The target is an EfeO-type cupredoxin-like domain-containing protein from Alphaproteobacteria: MAEKDIIFSRLALSLAAAATALPAMAAPLHLVLESHHFTPDHITVPAGKRFKLLVTSHDTTPDEFESPDLRVEKILMPGQTITVMAGPLSPGRYKFYDDYHPESAHGIVEAK

The starting design is a 77-residue minibinder with three helices: MTPAERRRDELVESFYRLKAELGPEQGRRLVAKARQFVRNASDPELRDPADDPDDPEMQTVRDALRIIVEQEEAAAA

Predicted structure:
Amino acid sequence: MAEKDIIFSRLALSLAAAATALPAMAAPLHLVLESHHFTPDHITVPAGKRFKLLVTSHDTTPDEFESPDLRVEKILMPGQTITVMAGPLSPGRYKFYDDYHPESAHGIVEAK
Amino acid sequence: MTPAERRRDELVESFYRLKAELGPEQGRRLVAKARQFVRNASDPELRDPADDPDDPEMQTVRDALRIIVEQEEAAAA
């Protein structure tokens, strides 16, 4: 095996391991809150398993990720990325919103 | 001033920009949420396990919210 092939294999394994921390084929679900809208505002997770959401704010004042359905309420400061751990969920639809802009900043988690 | 201290101060300012846009009732609710965050972050039984206590960004946010809570308690005295 050439050293370049070994380095590529190790780099590929490192990138695969780093890909668990970076968006890749199995990236964590990531929501962006900007101009009082979540993107995406409809996400799908496996029923019966815990899951992780990353939520990033591009707003200039505090927001919230709030979901009584998911039993989560977390303040989200400007520019912050927070981690939300939720589930396991039965199959169904679970609402979330920003308490300060609920008319525009809302969405659903669908477990299936 | 360190970058973390500058960011902490910017977060405090952003909180008060939001509070200034809210009426008195919603402003009190906003402050109550800050108090809840600080209380929960300080208690191992209430701390959100998703939060890494050693994350410098989380520490900066915690410091900002602690300053806010201290200022609000002083103003209410």
């Amino acid at each position: 095996m050439a050293e370049k092939d070994i380095i590529f294999s190790r780099l590929a394994l490192s990138l695969a391991a780093a890909a668990t921390a970076l968006p890749a084929m199995a990236a964590p679900l990531h929501l962006v809150l900007e101009s009082h809208h979540f993107t995406p505002d409809h996400i799908t997770v496996p029923a019966g398993k815990r899951f992780k959401l990353l939520v990033t704010s591009h707003d200039t004042t505090p927001d919230e990720f709030e979901s009584p359905d998911l039993r989560v309420e977390k303040i989200l400061m400007p520019g912050q990325t927070i981690t939300v751990m939720a589930g396991p969920l039965s199959p169904g639809r679970y609402k979330f919103y920003d308490d300060y802009h609920p008319e525009s900043a809302h969405g659903i988690v669908e477990a299936k | 001033m360190t970058p973390a201290e500058r960011r902490r101060d910017e977060l405090v300012e952003s909180f008060y920009r939001l509070k200034a846009e809210l009426g008195p009732e919603q402003g009190r609710r906003l402050v109550a949420k800050a108090r809840q965050f600080v209380r929960n972050a300080s208690d191992p039984e209430l701390r959100d396990p998703a939060d890494d206590p050693d994350d410098p960004e989380m520490q900066t946010v915690r410091d900002a919210l602690r300053i806010i809570v201290e200022q609000e308690e002083a103003a209410a005295a």

The site combines strands and loops of the target. P62, I75, M77, P78 and Y100 offer largely nonpolar surface, E64, E66, E73 and D99 form an acidic patch, and K74 supplies a positive charge. The binder's first helix lies against target P62, P78 and their neighbors, the second meets Y100 and the acidic patch, and the third reaches M77 and Q80. A binder loop faces target K74, T83 and M85.

All structures and binding outcomes here come from computation, and none from experiment. Each variant is made from, and compared with, the best design so far, called the working design.

We begin with R17->Y in helix 1, where the binder's arginine hydrogen-bonds to the backbone of target T60. Predicted affinity is essentially unchanged. The tyrosine gives up that bond and rests against target T61, so one modest contact may be replacing another. R17 stays.

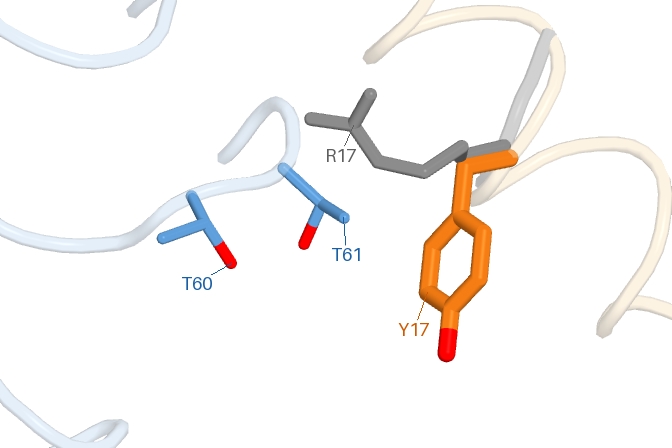
R17->Y beside target T60 and T61, with the old side chain in gray, the new one in orange and target residues in blue. Only one of the repeated predictions is pictured each time, with dashes for its possible hydrogen bonds; the description keeps to bonds found in a majority of the models.

D48->Y replaces a binder loop aspartate that forms a salt bridge with target K74. Computed binding goes down sharply. The tyrosine finds no lasting partner, and binder S14, L18 and A50 lose contact with target P78, T61 and M85, respectively, although binder R29 gains a salt bridge to target D99. The charge pair at position 48 probably helps seat the whole binder.

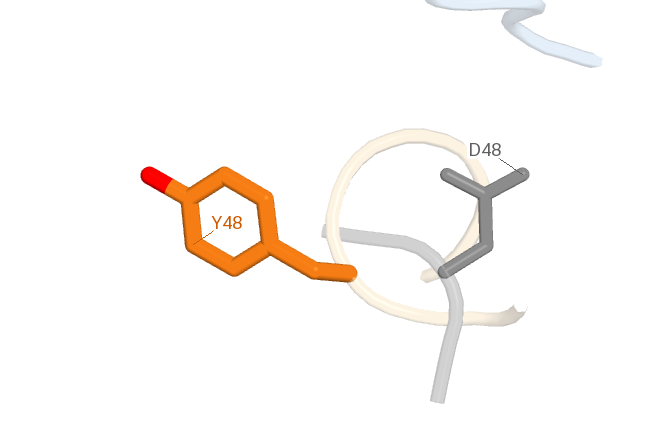
D48->Y, with the old binder superimposed on the new pose and no target residue near enough to draw.

Next is K33->R + Q59->R. Binder K33, in helix 2, lies against target E64 and pairs with the charges of E64, E66, E73 and D99, while binder Q59, in helix 3, has no stable target contact. The result is a predicted gain, and both substitutions enter the working design. R33 keeps the bridges to target E64, E66 and E73 and now also lies against E73. Binder R29 takes over target D99, and binder S14 loosens from target P78. Arginine's broad, flat charged group suits a cluster of carboxylates, and R59 makes no lasting contact, so R33 is the likelier cause, but the pair cannot establish that.

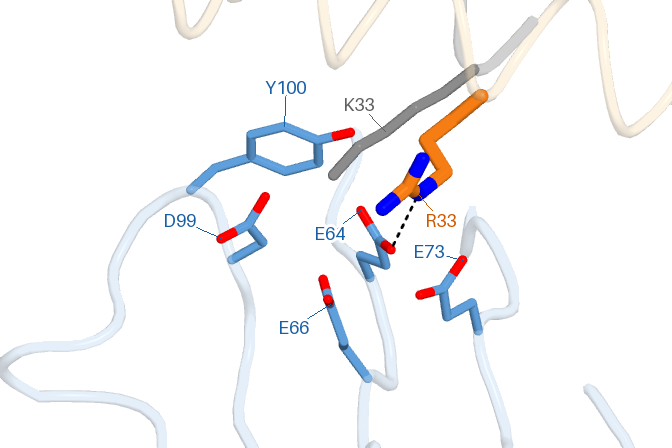
K33->R among target E64, E66, E73, D99 and Y100.

L18->I + L65->V alters two binder leucines: L18 in helix 1 sits against target T61, P62 and Y100, and L65 in helix 3 against target I75 and M77. The pair is strongly disfavored by the calculation, which finds no reliable bound arrangement. Isoleucine and valine branch close to the backbone, which may spoil both the fit and the helices. We cannot tell which substitution matters more.

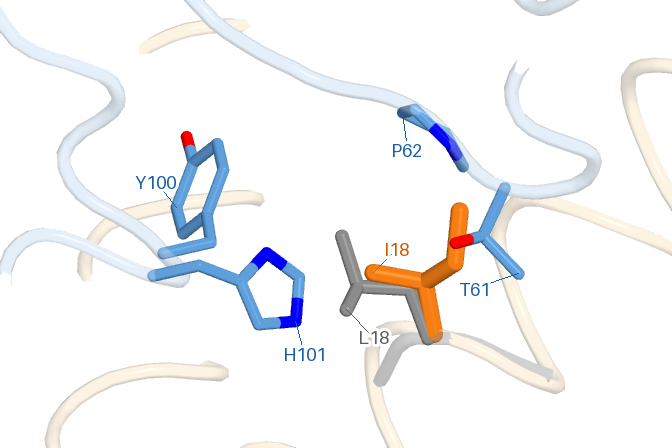
L18->I superimposed on the earlier pose, with target T61, P62, Y100 and H101.

L18->F + G27->A changes that same helix 1 leucine along with a helix 2 glycine that has no regular target partner. Predicted affinity is lower. F18 still reaches target T61, P62 and Y100, but binder F15 loses target P62 and binder R17 loses its bond to target T60. The larger ring may displace its helix neighbors.

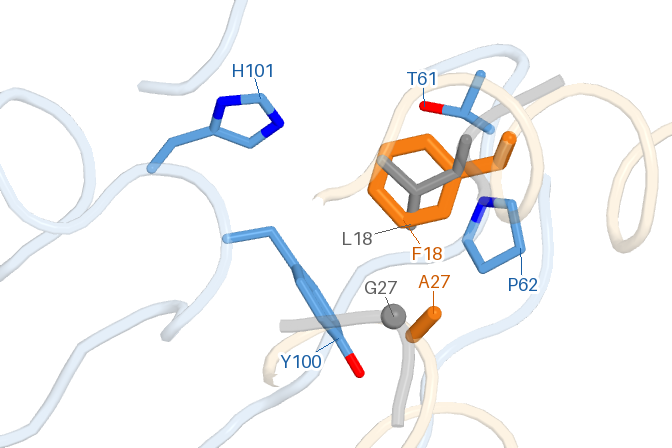
L18->F + G27->A, shown with target T61, P62, Y100 and H101.

L18->F alone isolates the change at the leucine facing target T61, P62 and Y100. This too is a predicted loss. The ring keeps those partners, but the same F15 and R17 contacts disappear, and binder L65 leaves target I75. Phenylalanine is therefore sufficient for a loss without G27->A. Notice that a residue can keep its own contacts while apparently disturbing those around it.

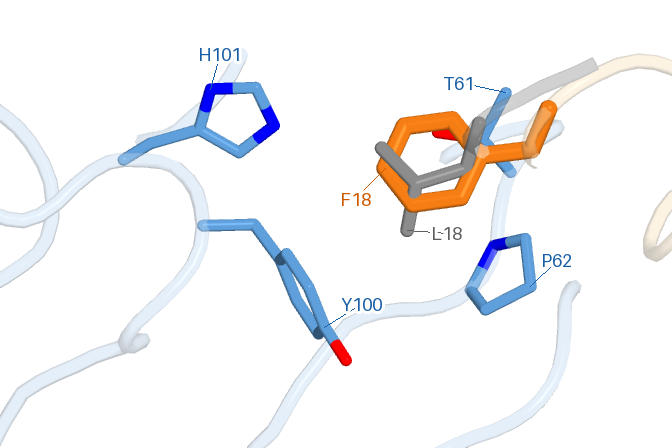
L18->F next to target T61, P62, Y100 and H101.

E10->Y replaces a helix 1 glutamate that has no persistent contact with the target. Computed binding stays about level. Y10 and binder S14 both settle against target P78, while binder L65 loses target I75. These changes may offset each other, and E10 is retained.

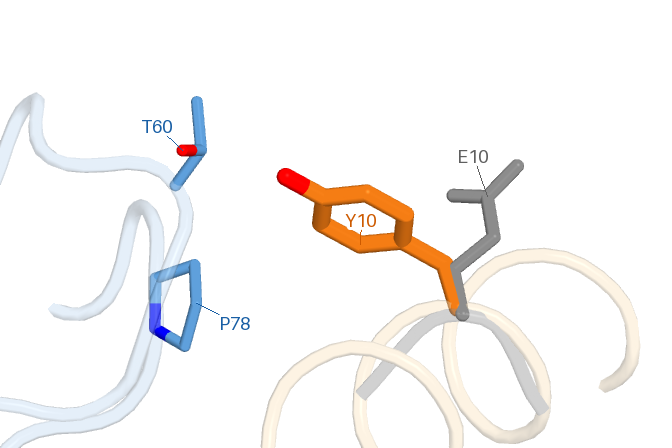
E10->Y near target T60 and P78.

L30->G + R33->Y acts on helix 2, where L30 touches target Y100 and R33 engages the acidic patch. The combination is predicted to be very harmful, and the binder can no longer be placed with confidence. Glycine removes a nonpolar side chain and tends to destabilize helices, while tyrosine removes a complementary charge. Either or both could be responsible.

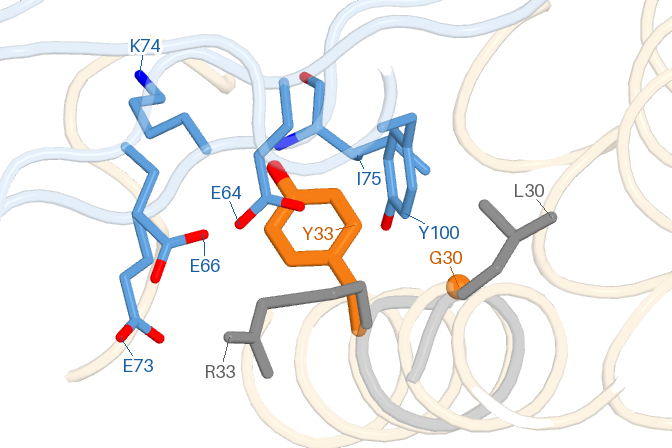
L30->G + R33->Y superimposed on the earlier pose, with target E64, E66, E73, K74, I75 and Y100.

Q36->N shortens a helix 2 side chain that only grazes target E73. It is predicted to be harmless, with no clear benefit. N36 has no lasting target contact, and binder R33 adds a salt bridge to target D99. Position 36 appears peripheral, and the working design keeps glutamine.

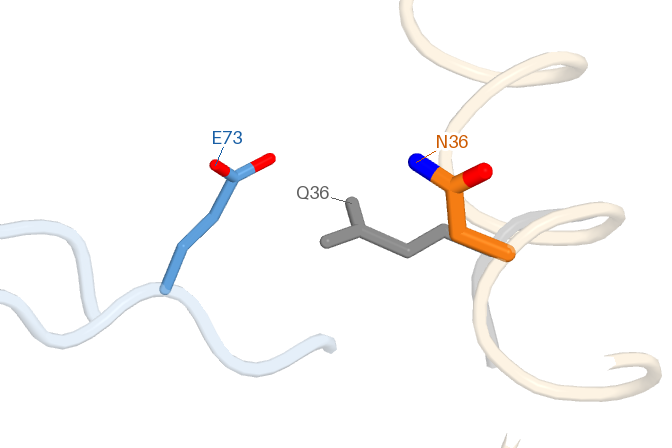
Q36->N beside target E73.

Consider R7->Y + S14->W in helix 1. R7 hydrogen-bonds to the backbone of target P78, and S14 lightly brushes target T60, T61, P62, M77 and P78. Predicted affinity is far lower, with no dependable model of the complex. A serine with such close surroundings probably leaves too little room for tryptophan, though removing the arginine may also contribute.

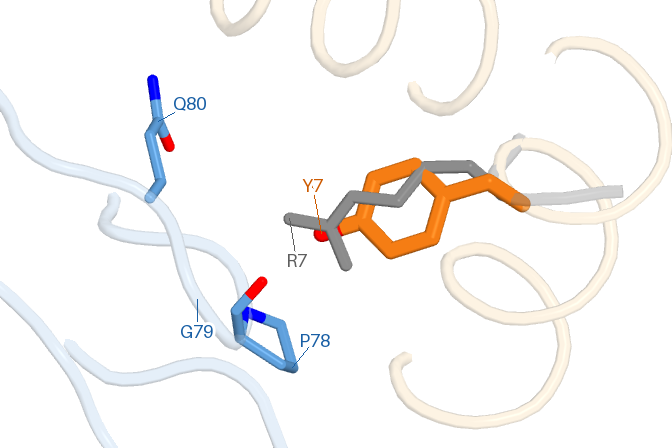
R7->Y superimposed on the earlier pose, with target P78, G79 and Q80.

F15->Y + R29->M changes a helix 1 ring resting on target P62 and a helix 2 arginine paired with target D99. A large predicted loss follows, and the binder's placement becomes uncertain. Methionine cannot form the salt bridge, and the added hydroxyl may be costly to bury, but the two effects are not separated here.

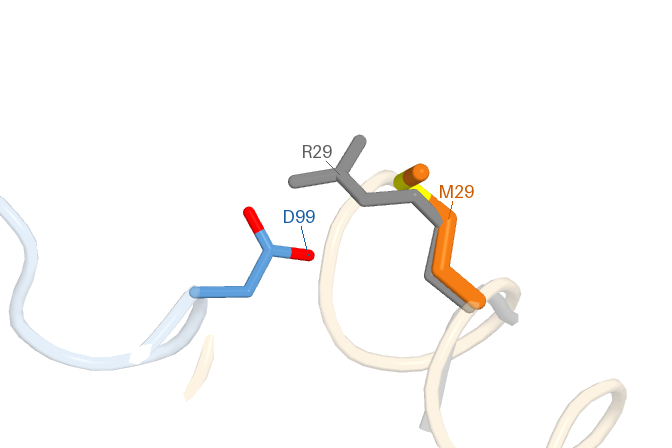
R29->M superimposed on the earlier pose, with target D99.

D51->Q neutralizes the other binder loop aspartate that pairs with target K74. Computed binding goes down. The glutamine only skims target Q80 and T81, and binder A50 loses target M85. Together with the result at D48, this suggests that the loop needs both negative charges opposite the lysine.

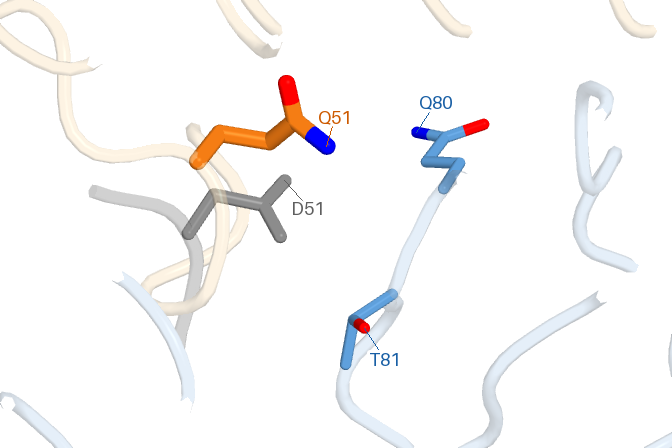
D51->Q near target Q80 and T81, with the old binder superimposed on the new pose.

L30->F enlarges the helix 2 leucine that touches target Y100. It is favored by the calculation and joins the working design. F30 reaches target P62, I75 and M77 as well as Y100, with which it also makes a backbone hydrogen bond. Binder S14 gains target P78 and binder L22 gains target H101, while binder F15, V61 and L65 lose target P62, M77 and I75, respectively. The ring seems to fill nonpolar space that leucine could not span, taking over surface from other side chains. The same leucine-to-phenylalanine change is disfavored at position 18, so the value of bulk depends on where it goes.

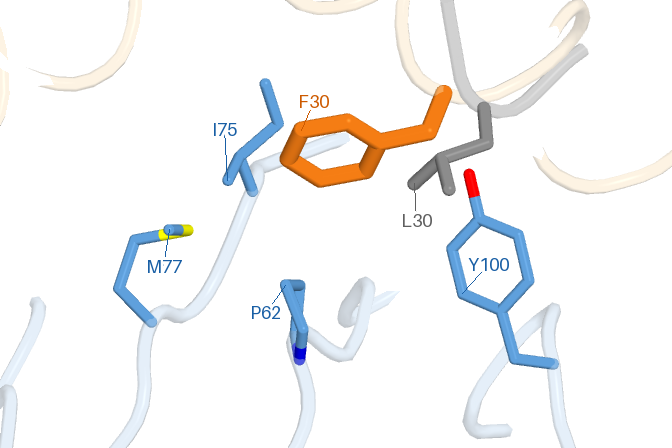
L30->F among target P62, I75, M77 and Y100.

R29->K exchanges one positive residue for another at the binder's salt bridge to target D99. Predicted affinity holds about steady. Lysine preserves the bridge and also leans on target Y100, suggesting that charge matters more here than exact shape. R29 remains in place.

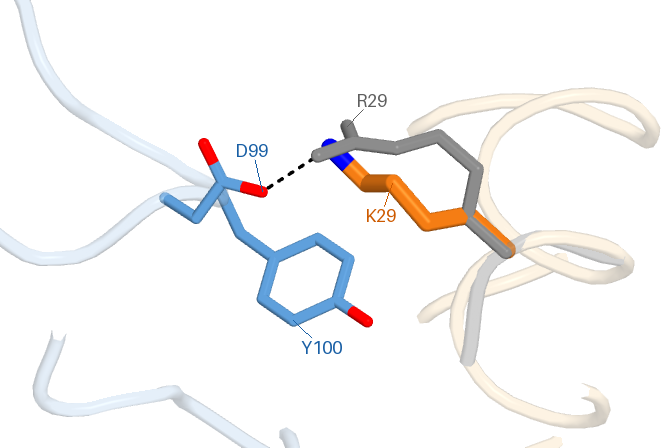
R29->K beside target D99 and Y100.

L18->T + L22->I returns to helix 1, where L18 covers target T61, P62 and Y100, and L22 meets target Y100 and H101. The pair is predicted to be harmful. T18 retains only P62, and I22 only Y100. Binder S14, R17 and R33 lose their contacts with target P78, T60 and I75, respectively, although R33 gains target D99 and binder L65 regains target I75. Reduced coverage of the target loops is a plausible reason, with neither substitution tested alone.

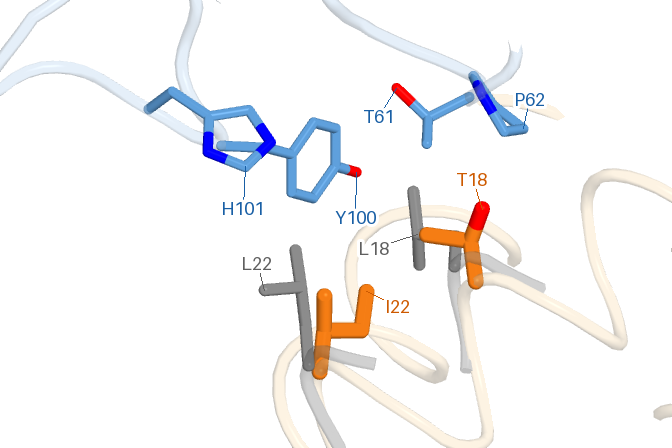
L18->T + L22->I, shown with target T61, P62, Y100 and H101.

M58->Y replaces a helix 3 methionine in faint contact with target Q80. The calculation is largely indifferent. The tyrosine makes no sustained target contact, as expected for a position at the margin of the site, and it is not adopted.

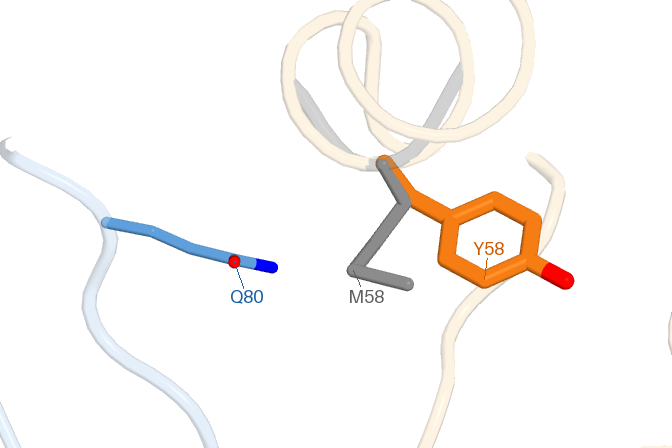
M58->Y near target Q80.

A50->Q lengthens a binder loop residue that rests on target T83. There is no appreciable change in computed binding. Glutamine reaches target M85 as well as T83, but this extra surface apparently adds little, and A50 stays.

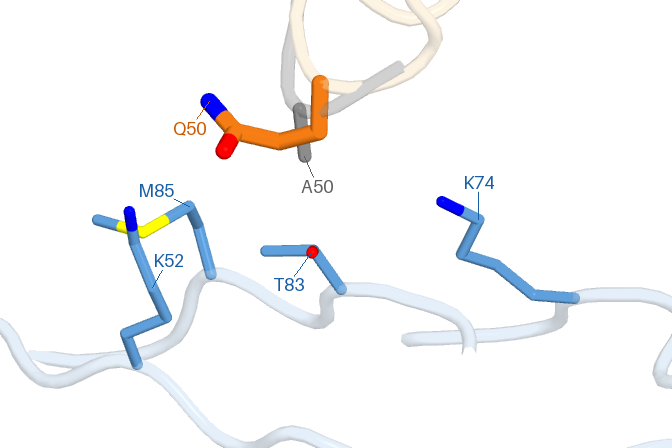
A50->Q with target K52, K74, T83 and M85.

The best design overall carries K33->R + Q59->R + L30->F. Its predicted affinity is far higher than that of the starting design, and its interface is modelled with confidence.

Its sequence is: MTPAERRRDELVESFYRLKAELGPEQGRRFVARARQFVRNASDPELRDPADDPDDPEMRTVRDALRIIVEQEEAAAA

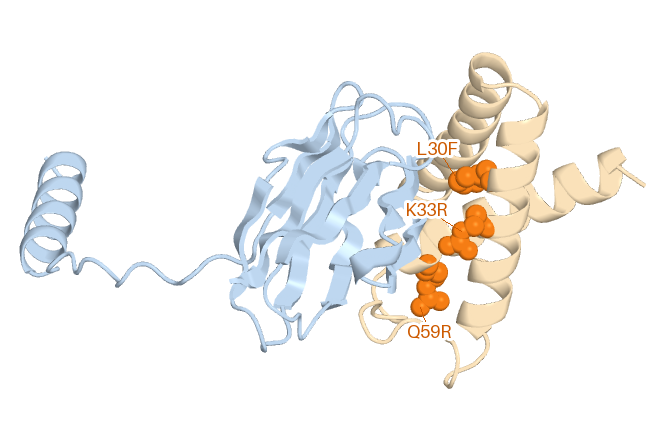
The whole final complex, with the target in pale blue, the binder in pale orange and side chains that differ from the start as orange spheres.

Against this target, the predictions favor a closely fitted nonpolar center flanked by complementary charges. At the center, binder position 30 does best with phenylalanine, spanning target P62, I75, M77 and Y100. Beside it, leucine is favored at position 18, with L22 covering target Y100 and H101. Binder L11 and L65 lie against target M77, and R7 and R17 bond to the target backbone, although tyrosine serves about as well at 17.

The acidic patch calls for positive binder residues: arginine at 33 in the best design, and arginine or lysine at 29. Target K74 calls for the binder's aspartates at 48 and 51. The substitutions tried at binder positions 10, 36, 50 and 58 make little predicted difference.

The clearest things to avoid are removing either loop charge and placing phenylalanine at 18. On the less specific evidence of paired substitutions, the predictions also discourage side chains branched near the backbone at 18, 22 and 65, uncharged residues at 29 and 33, glycine at 30, tyrosine at 7 or 15, and a bulky side chain in the tight space at 14.